A glutamate on a helical face of the target, a coiled coil domain-containing protein from Planctomycetales, draws hydrogen bonds from both the backbone and a side chain of a nanobody loop. All structures and effects on binding described here are computed predictions, and none comes from an experiment.

The target sequence is: MSDSNQPEQKKDMLAQLISSLKQERDEIALKIHLGKEDLKDEWEKLEARWNQLNDDYEPAKKAAAETADDVWQALKLVGDELKSGFQKIRKSL

The starting nanobody is: QVQLVESGGGLVQAGGSLRLSCAASGFTLPIQAMAWYRQAPGKEREWVAAITGLIGLAKYADSVKGRFTISRDNAKNTVYLQMNSLKPEDTAVYYCYVYAGRSYWGQGTQVTVSA

This is the structural model for those sequences.
């Protein structure tokens, strides 16, 4: 009686996190460009890590059926770090 | 050549401690996160702990929270797993793991905890 196919929730959570990070990254980048030079060095490190995460995420997403759970967990952890770093920068704007 | 080399395993009595190391080399970009997995005989490999490279955000499996601590030495490109209050259930081969465009696994180090 009644079957359910449980998708990999880590992948879905990561996709939502990536979307949120992209929006937040775009907003912070604009504010720093407009005059928050004292945050520039910290922001550049975070932005480089965002670019690296995004570059790693796209191939994993494209090959999603073949991507192991280990990959989604690793990428989610990096996304969580970026979320924390972005929130810290935002508080200083 | 990308390498992950684990060390620090061994035989220890229950209640004892061990410190594992994972030295990473050959990566062309900064390592964003490093994780420890373990696999006991006849069981699937399970995630144990991970730490991120920029802020040092650490996360743990419930089974090891409060007993294991992960840390990182950026100058040596090395992560550590301090394992305290060891139990026989912790007996496994411990593997270091990095994802950087693809998965990289170390060769593993054996940890054996006797009753």
């Amino acid at each position: 009686m009644s079957d359910s196919n449980q998708p990999e929730q880590k992948k879905d959570m990561l996709a939502q996190l990536i979307s949120s990070l992209k929006q937040e990254r775009d907003e912070i980048a604009l504010k720093i460009h407009l005059g928050k030079e004292d945050l520039k060095d910290e922001w550049e490190k975070l932005e480089a890590r965002w670019n690296q995460l995004n570059d790693d995420y796209e191939p994993a997403k494209k090959a999603a059926a073949e991507t192991a759970d280990d990959v989604w967990q690793a990428l989610k952890l990096v996304g969580d770090e970026l979320k924390s770093g972005f929130q810290k920068i935002r508080k200083s704007l | 050549q990308v390498q992950l080399v684990e060390s620090g395993g061994g035989l220890v009595q229950a209640g004892g401690s061990l410190r594992l190391s994972c030295a990473a080399s050959g990566f062309t970009l900064p390592i964003q996160a490093m994780a420890w997995y373990r696999q006991a005989p006849g069981k699937e490999r399970e995630w144990v702990a991970a730490i991120t490279g920029l802020i040092g955000l650490a996360k743990y499996a419930d089974s090891v929270k409060g007993r294991f601590t992960i840390s990182r030495d950026n100058a040596k490109n090395t992560v550590y797993l301090q394992m305290n209050s060891l139990k026989p259930e912790d007996t496994a081969v411990y593997y270091c793991y990095v994802y950087a465009g693809r998965s990289y696994w170390g060769q593993g180090t054996q940890v054996t905890v006797s009753a």

Numbering is sequential along each chain and follows no antibody scheme. The glutamate is Glu81, held by the binder's Thr52, Leu54 and Ile55 in the CDR2 loop. CDR1 meets target Gln52 and Asp56, while CDR3 and the framework surround target Asp70. Each step makes substitutions in the parent sequence, the best binder so far, and is compared with it.

What does P30V+Y97R do? The predicted effect is strongly negative. In the parent sequence, the backbone of CDR1's Pro30 hydrogen-bonds to target Gln52, and CDR3's Tyr97 rests against target Asp70. Arginine might seem a natural partner for aspartate, yet the variant cannot be placed reliably, and either substitution could be responsible.

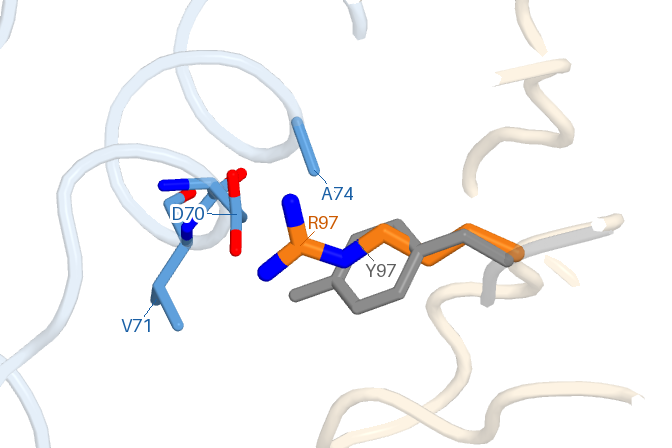
Y97R is overlaid on the earlier pose near target Asp70, Val71 and Ala74, with the old side chain gray, the new one orange and target residues blue. Dashes in these pictures mark polar contacts in a single prediction; some don't hold up in repeat predictions, and the text doesn't count them.

How does A100S+S103T fare? This CDR3 pair is predicted to strengthen binding and is carried forward. Ser100 loses alanine's faint contact with target Asp56, while Thr103 grazes target Asp70 as well as Val71. Binder Tyr97 gains hydrogen bonds to Asp70's side chain and backbone as binder Tyr37 loses its bond there. Threonine's extra methyl may help indirectly by adjusting the loop.

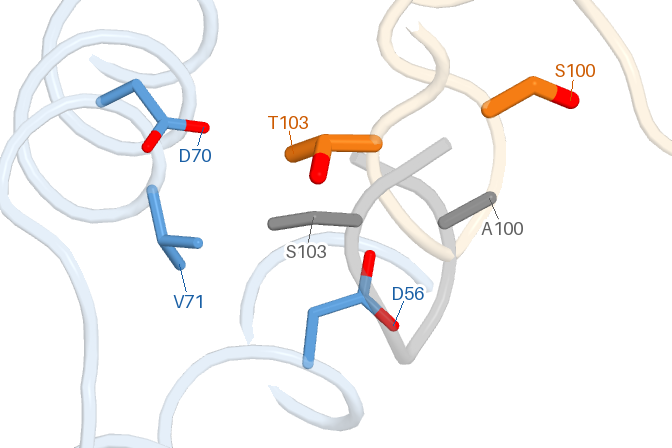
A100S+S103T is shown with target Asp56, Asp70 and Val71.

What follows from T52S+Y99D? Binding is predicted to weaken greatly, and no dependable pose emerges. Binder Thr52 lay against target Leu77 and bonded to Glu81. In CDR3, Tyr99 bonded to target Asp56 while covering Ala74, Leu75 and Val78. An aspartate there would probably repel Asp56 and leave the nonpolar patch uncovered.

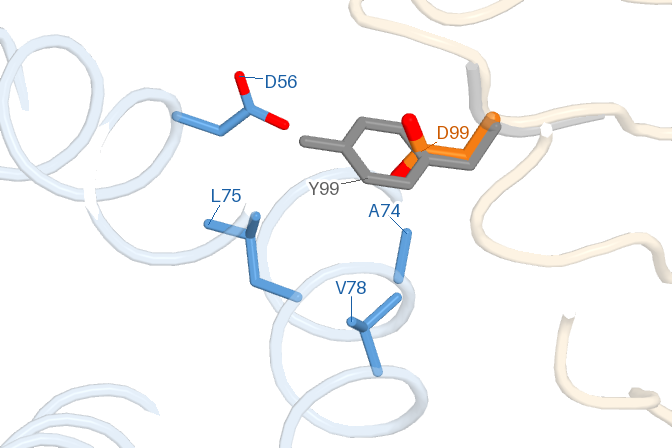
Y99D is overlaid on the earlier pose beside target Asp56, Ala74, Leu75 and Val78.

Does K59F+Y97I change the outlook? Its predicted effect is sharply negative, with the binder's placement uncertain. CDR2 gives up Lys59, which touched target Leu77 and formed a salt bridge with Asp80, and CDR3 gives up Tyr97's bonds to target Asp70. Neither hydrocarbon side chain can replace these polar links, so their combined loss may matter.

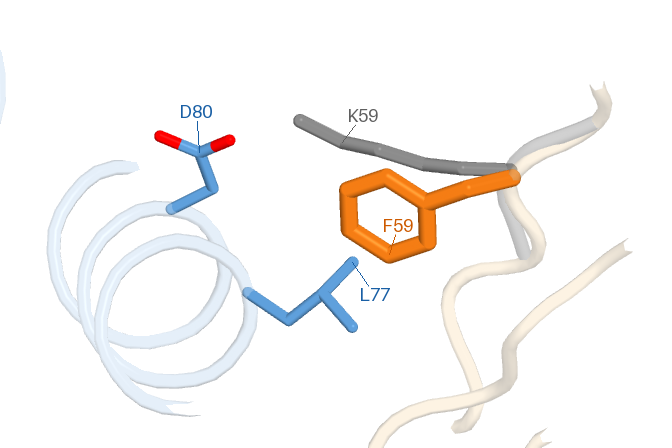
K59F is overlaid on the earlier pose near target Leu77 and Asp80.

What happens with G53R+L54M in CDR2? It is predicted to weaken binding substantially. Binder Leu54 nestled against target Lys45, Leu46 and Arg49; methionine trades Lys45 for Glu81 and keeps the backbone bond to that glutamate. Gly53 skimmed target Arg49 and Glu81, and arginine skims only Glu81. Added bulk and charge near Arg49, or methionine's different shape, could be the cause.

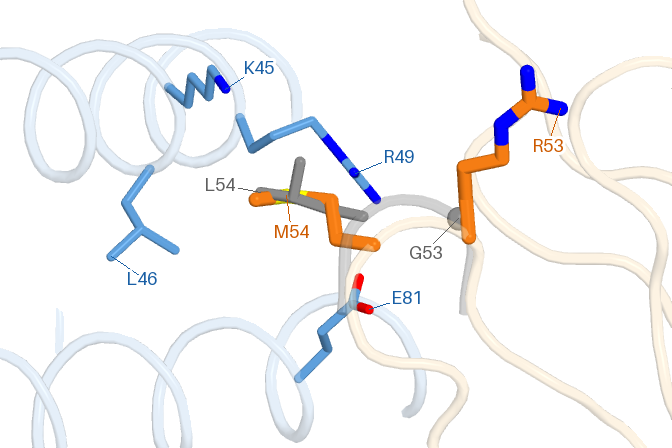
G53R+L54M appears with target Lys45, Leu46, Arg49 and Glu81.

How does I55V+T103S compare? The predicted effect is negative. Binder Val55 keeps isoleucine's packing and backbone bond with target Glu81. With serine back at 103, target Asp70 again bonds to binder Tyr37 instead of Tyr97. This reversal suggests that Thr103 contributed to the earlier gain, although valine may carry its own cost.

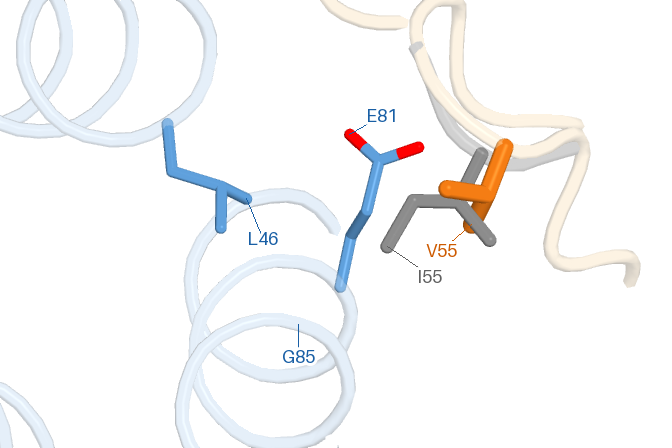
I55V is shown with target Leu46, Glu81 and Gly85.

What comes of Y97F+Y99M? A large weakening of binding is predicted, without a trustworthy pose. Both CDR3 side chains remain able to cover nonpolar surface, but neither has the hydroxyl that tyrosine offered to target Asp70 or Asp56. Hydrophobic bulk alone appears insufficient for this pair.

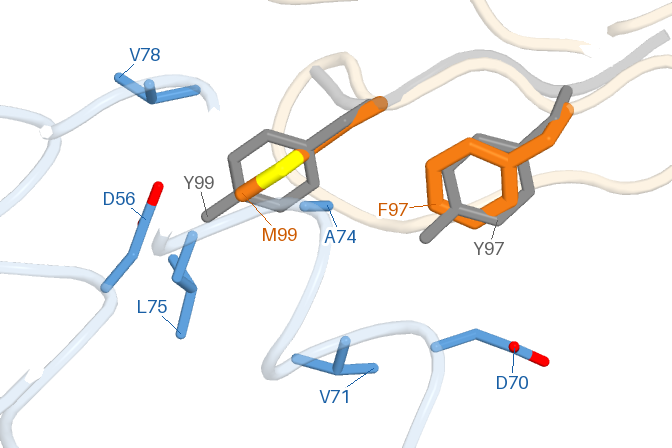
Y97F+Y99M appears with target Asp56, Asp70, Val71, Ala74, Leu75 and Val78.

Where does G53Y+Y99S lead? The predicted effect is strongly negative, and the complex is poorly defined. Serine has a hydroxyl but is probably too short to span target Asp56 and the nonpolar patch as binder Tyr99 did. A ring replacing binder Gly53 may also crowd CDR2.

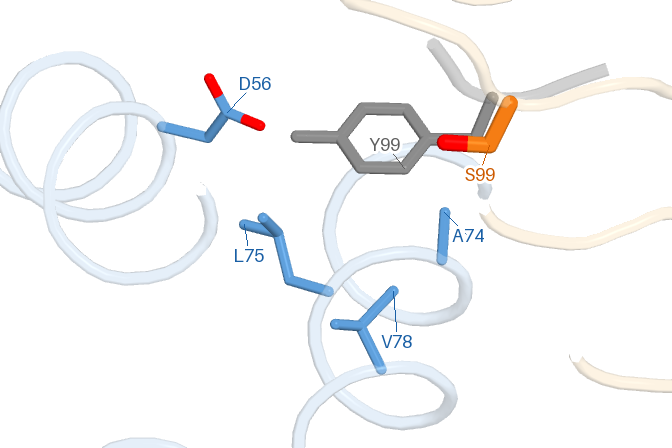
Y99S is shown with target Asp56, Ala74, Leu75 and Val78.

And L54M+Y99S? This step is predicted to weaken binding severely, leaving no reliable arrangement to inspect. It alters both the binder leucine against target Leu46 and the tyrosine over target Leu75. Each substitution has appeared in another poor variant, but neither is isolated.

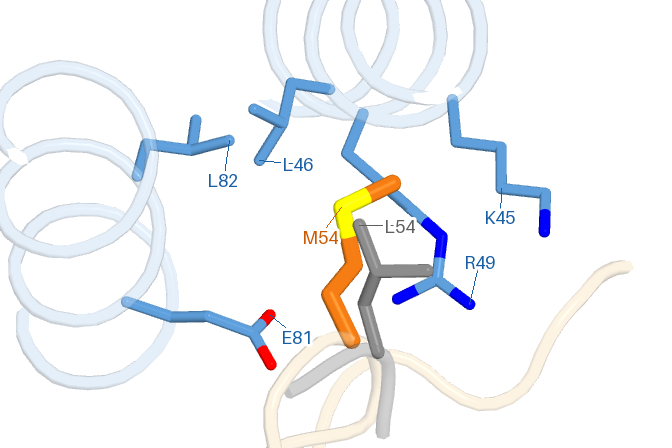
L54M is overlaid on the earlier pose near target Lys45, Leu46, Arg49, Glu81 and Leu82.

What is the effect of G53N+Y97V? Predicted binding is essentially unchanged, and the parent sequence stays. Binder Asn53, like glycine, only brushes target Arg49 and Glu81. Val97 loses tyrosine's hold on target Asp70 and Ala74, but binder Thr103 now touches and hydrogen-bonds to Asp70, perhaps compensating. Tyr97 is thus replaceable in this setting, and the contacts do not show how much its loss cost in earlier steps.

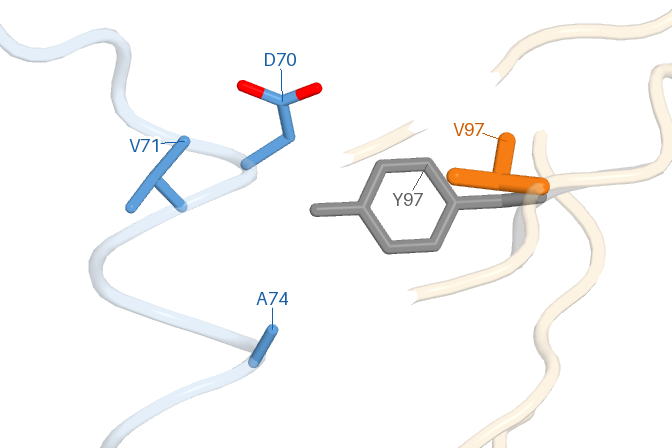
Y97V appears with target Asp70, Val71 and Ala74.

How does I31N+K59N turn out? The predicted effect is about neutral, so it is not kept. Binder Asn59 loses lysine's salt bridge to target Asp80, but also its unfavorable closeness to target Lys76. In CDR1, Asn31 turns a faint contact with target Arg49 into a backbone hydrogen bond, Pro30 also bonds there, and Leu29 meets target Ala48 and Gln52. Gains and losses plausibly cancel.

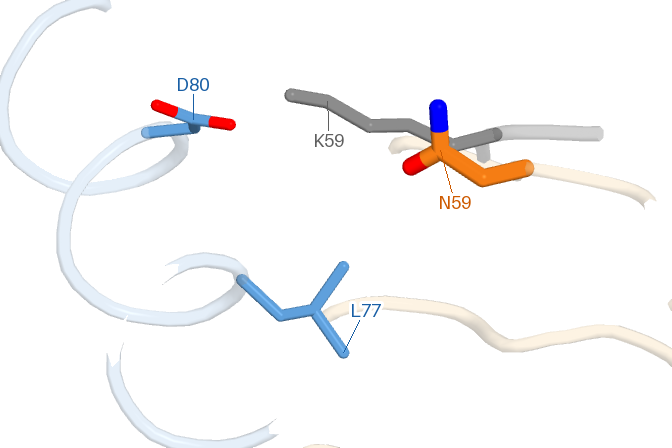
K59N is shown with target Leu77 and Asp80.

What does A50L+L54M bring? Binding is predicted to weaken greatly, with no settled pose. Ala50 in CDR2 already touches target Leu77, so leucine may not have room. Methionine again replaces binder Leu54 beside target Leu46, however, and could account for the loss itself.

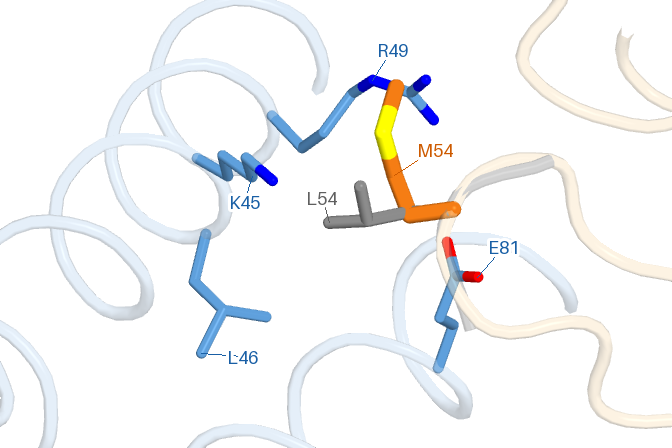
L54M is overlaid on the earlier pose beside target Lys45, Leu46, Arg49 and Glu81.

What about A50Q+L54R at the same positions? The predicted effect is heavily negative, and the new contacts cannot be assigned. Arginine would bring positive charge to where leucine lay against target Lys45 and Arg49, while glutamine would put a larger, polar group beside target Leu77. Both are plausible mismatches.

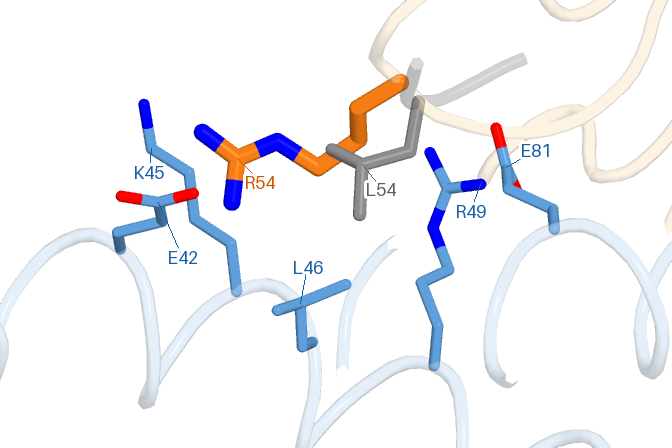
L54R is overlaid on the earlier pose near target Glu42, Lys45, Leu46, Arg49 and Glu81.

How does the design respond to Y99L+G101S? The pair is predicted to weaken binding markedly and yields no credible placement. In CDR3, Gly101 made only glancing contact with target Gln52 and Asp56, whereas Tyr99 bonded to Asp56 and covered the nonpolar patch. Leucine cannot make that bond, which makes it the likelier cause.

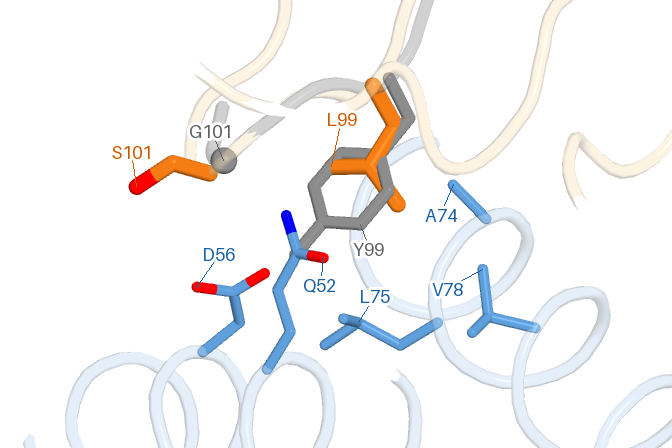
Y99L+G101S appears with target Gln52, Asp56, Ala74, Leu75 and Val78.

What results from T52W+Y99V? The predicted effect is again strongly negative, with the pose unresolved. Tryptophan may be too large for binder Thr52's place against target Leu77 and Glu81. Valine at binder position 99 has neither tyrosine's reach nor its hydroxyl.

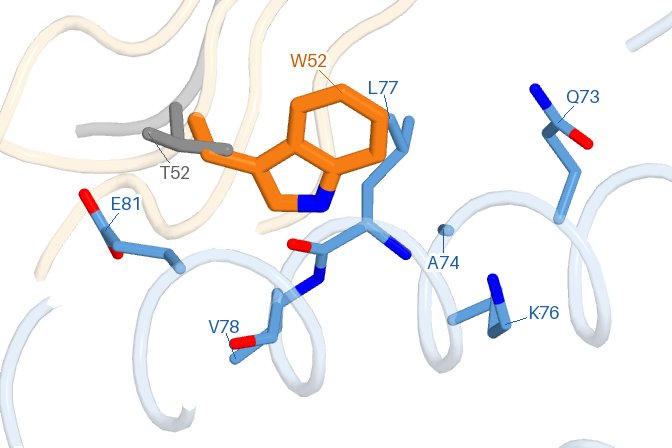
T52W is overlaid on the earlier pose among target Gln73, Ala74, Lys76, Leu77, Val78 and Glu81.

What does A33L+G101S do? Its predicted effect is positive, and the variant becomes the parent sequence. Ala33 in CDR1 had no lasting contact, but leucine reaches target Ala74 and Leu77, matching nonpolar surfaces. Binder Ser101 hydrogen-bonds to target Gln52 and Asp56, which glycine only grazed. Binder Thr103 also gains a bond to target Asp70, while binder Thr52 leaves Leu77. Either substitution may help, and serine's acceptance here points to Y99L as the earlier problem.

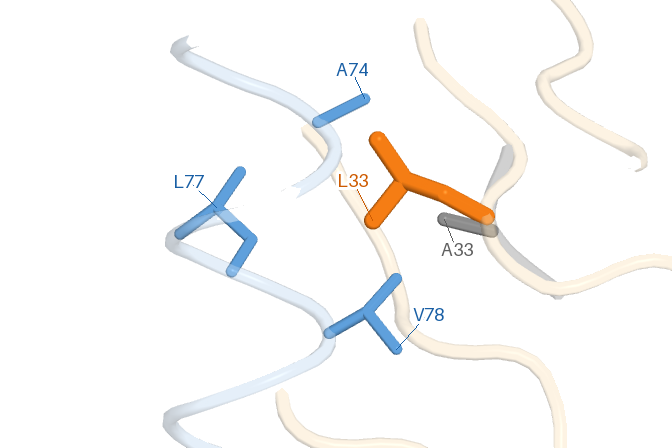
A33L is shown with target Ala74, Leu77 and Val78.

How do the isomers in L33I+L54I compare? They are predicted to weaken binding greatly. Binder Ile33 keeps leucine's contacts and adds target Val78. Binder Ile54 touches target Arg49 and Glu81 but loses Lys45 and Leu46, and binder Pro30 loses its hold on target Arg49 and Gln52. Branching next to the backbone may fit poorly at 54, though Ile33 could also displace CDR1.

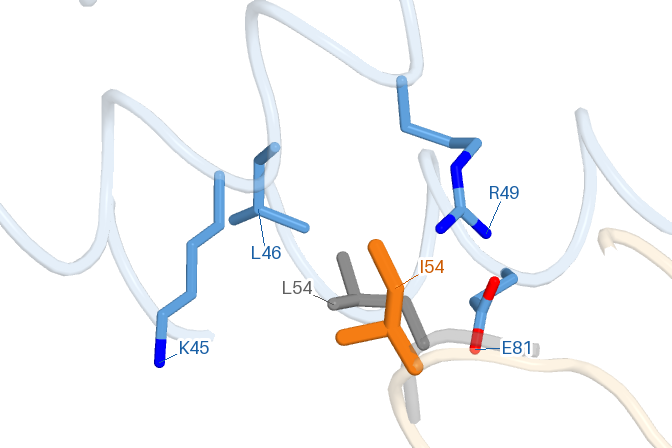
L54I appears with target Lys45, Leu46, Arg49 and Glu81.

What follows from I31N+G53L? The predicted effect is sharply negative, and the binder finds no convincing position. Binder Ile31 already has a backbone bond to target Arg49 in this parent sequence, and asparagine was tolerated there before. Suspicion falls on binder Leu53: like arginine and tyrosine, it may overfill a spot by target Arg49 and Glu81 that accepts glycine or the smaller, polar asparagine.

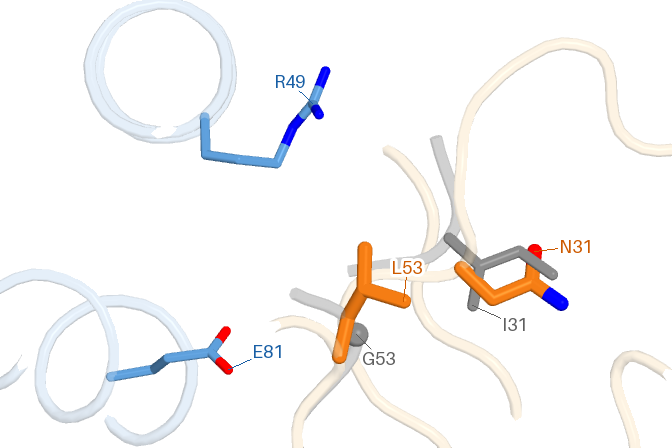
I31N+G53L is shown with target Arg49 and Glu81.

Where does A50S+S101D leave the design? It is predicted to weaken binding. Binder Ser50, like alanine, only skims target Leu77. Binder Asp101 loses serine's bonds to target Gln52 and Asp56, and CDR1's Pro30 and Gln32 lose theirs to Gln52. Repulsion between the aspartates is a reasonable explanation.

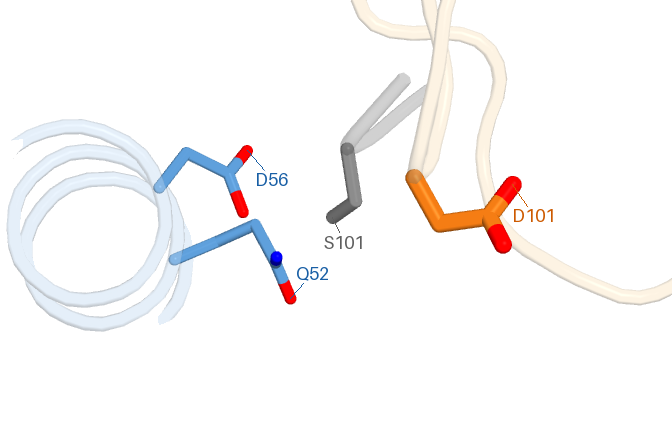
S101D appears with target Gln52 and Asp56.

The best design overall carries A33L+A100S+G101S+S103T. It is predicted to bind far better than the starting nanobody, with moderate confidence in the modelled interface.

Its sequence is: QVQLVESGGGLVQAGGSLRLSCAASGFTLPIQLMAWYRQAPGKEREWVAAITGLIGLAKYADSVKGRFTISRDNAKNTVYLQMNSLKPEDTAVYYCYVYSSRTYWGQGTQVTVSA

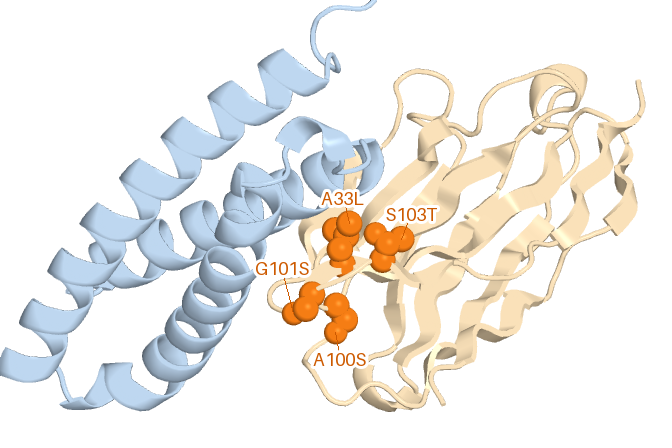
The final complex has the target in pale blue and the binder in pale orange, with side chains that differ from the start as orange spheres.

Against this target, the predictions favor uncharged hydrogen-bond donors at the acidic residues and closely fitted nonpolar groups between them. Target Glu81 takes binder Thr52 and the backbone of Leu54 and Ile55. Target Gln52 and Asp56 take binder Gln32 and a small hydroxyl side chain at 101. Target Asp70 takes binder Tyr97 and Thr103, with some latitude at 97. Leucine at binder position 33 suits target Ala74 and Leu77.

The strongest cases for retention are binder Tyr99, which joins a bond to target Asp56 with cover for Ala74 and Leu75, and binder Leu54, which fits against target Lys45, Leu46 and Arg49. Every variant replacing either is predicted to bind far more weakly, although each also carries a second substitution. The predictions likewise argue against acidic side chains at binder positions 99 and 101, positive charge at 54, and bulky groups at 50, 52 and 53.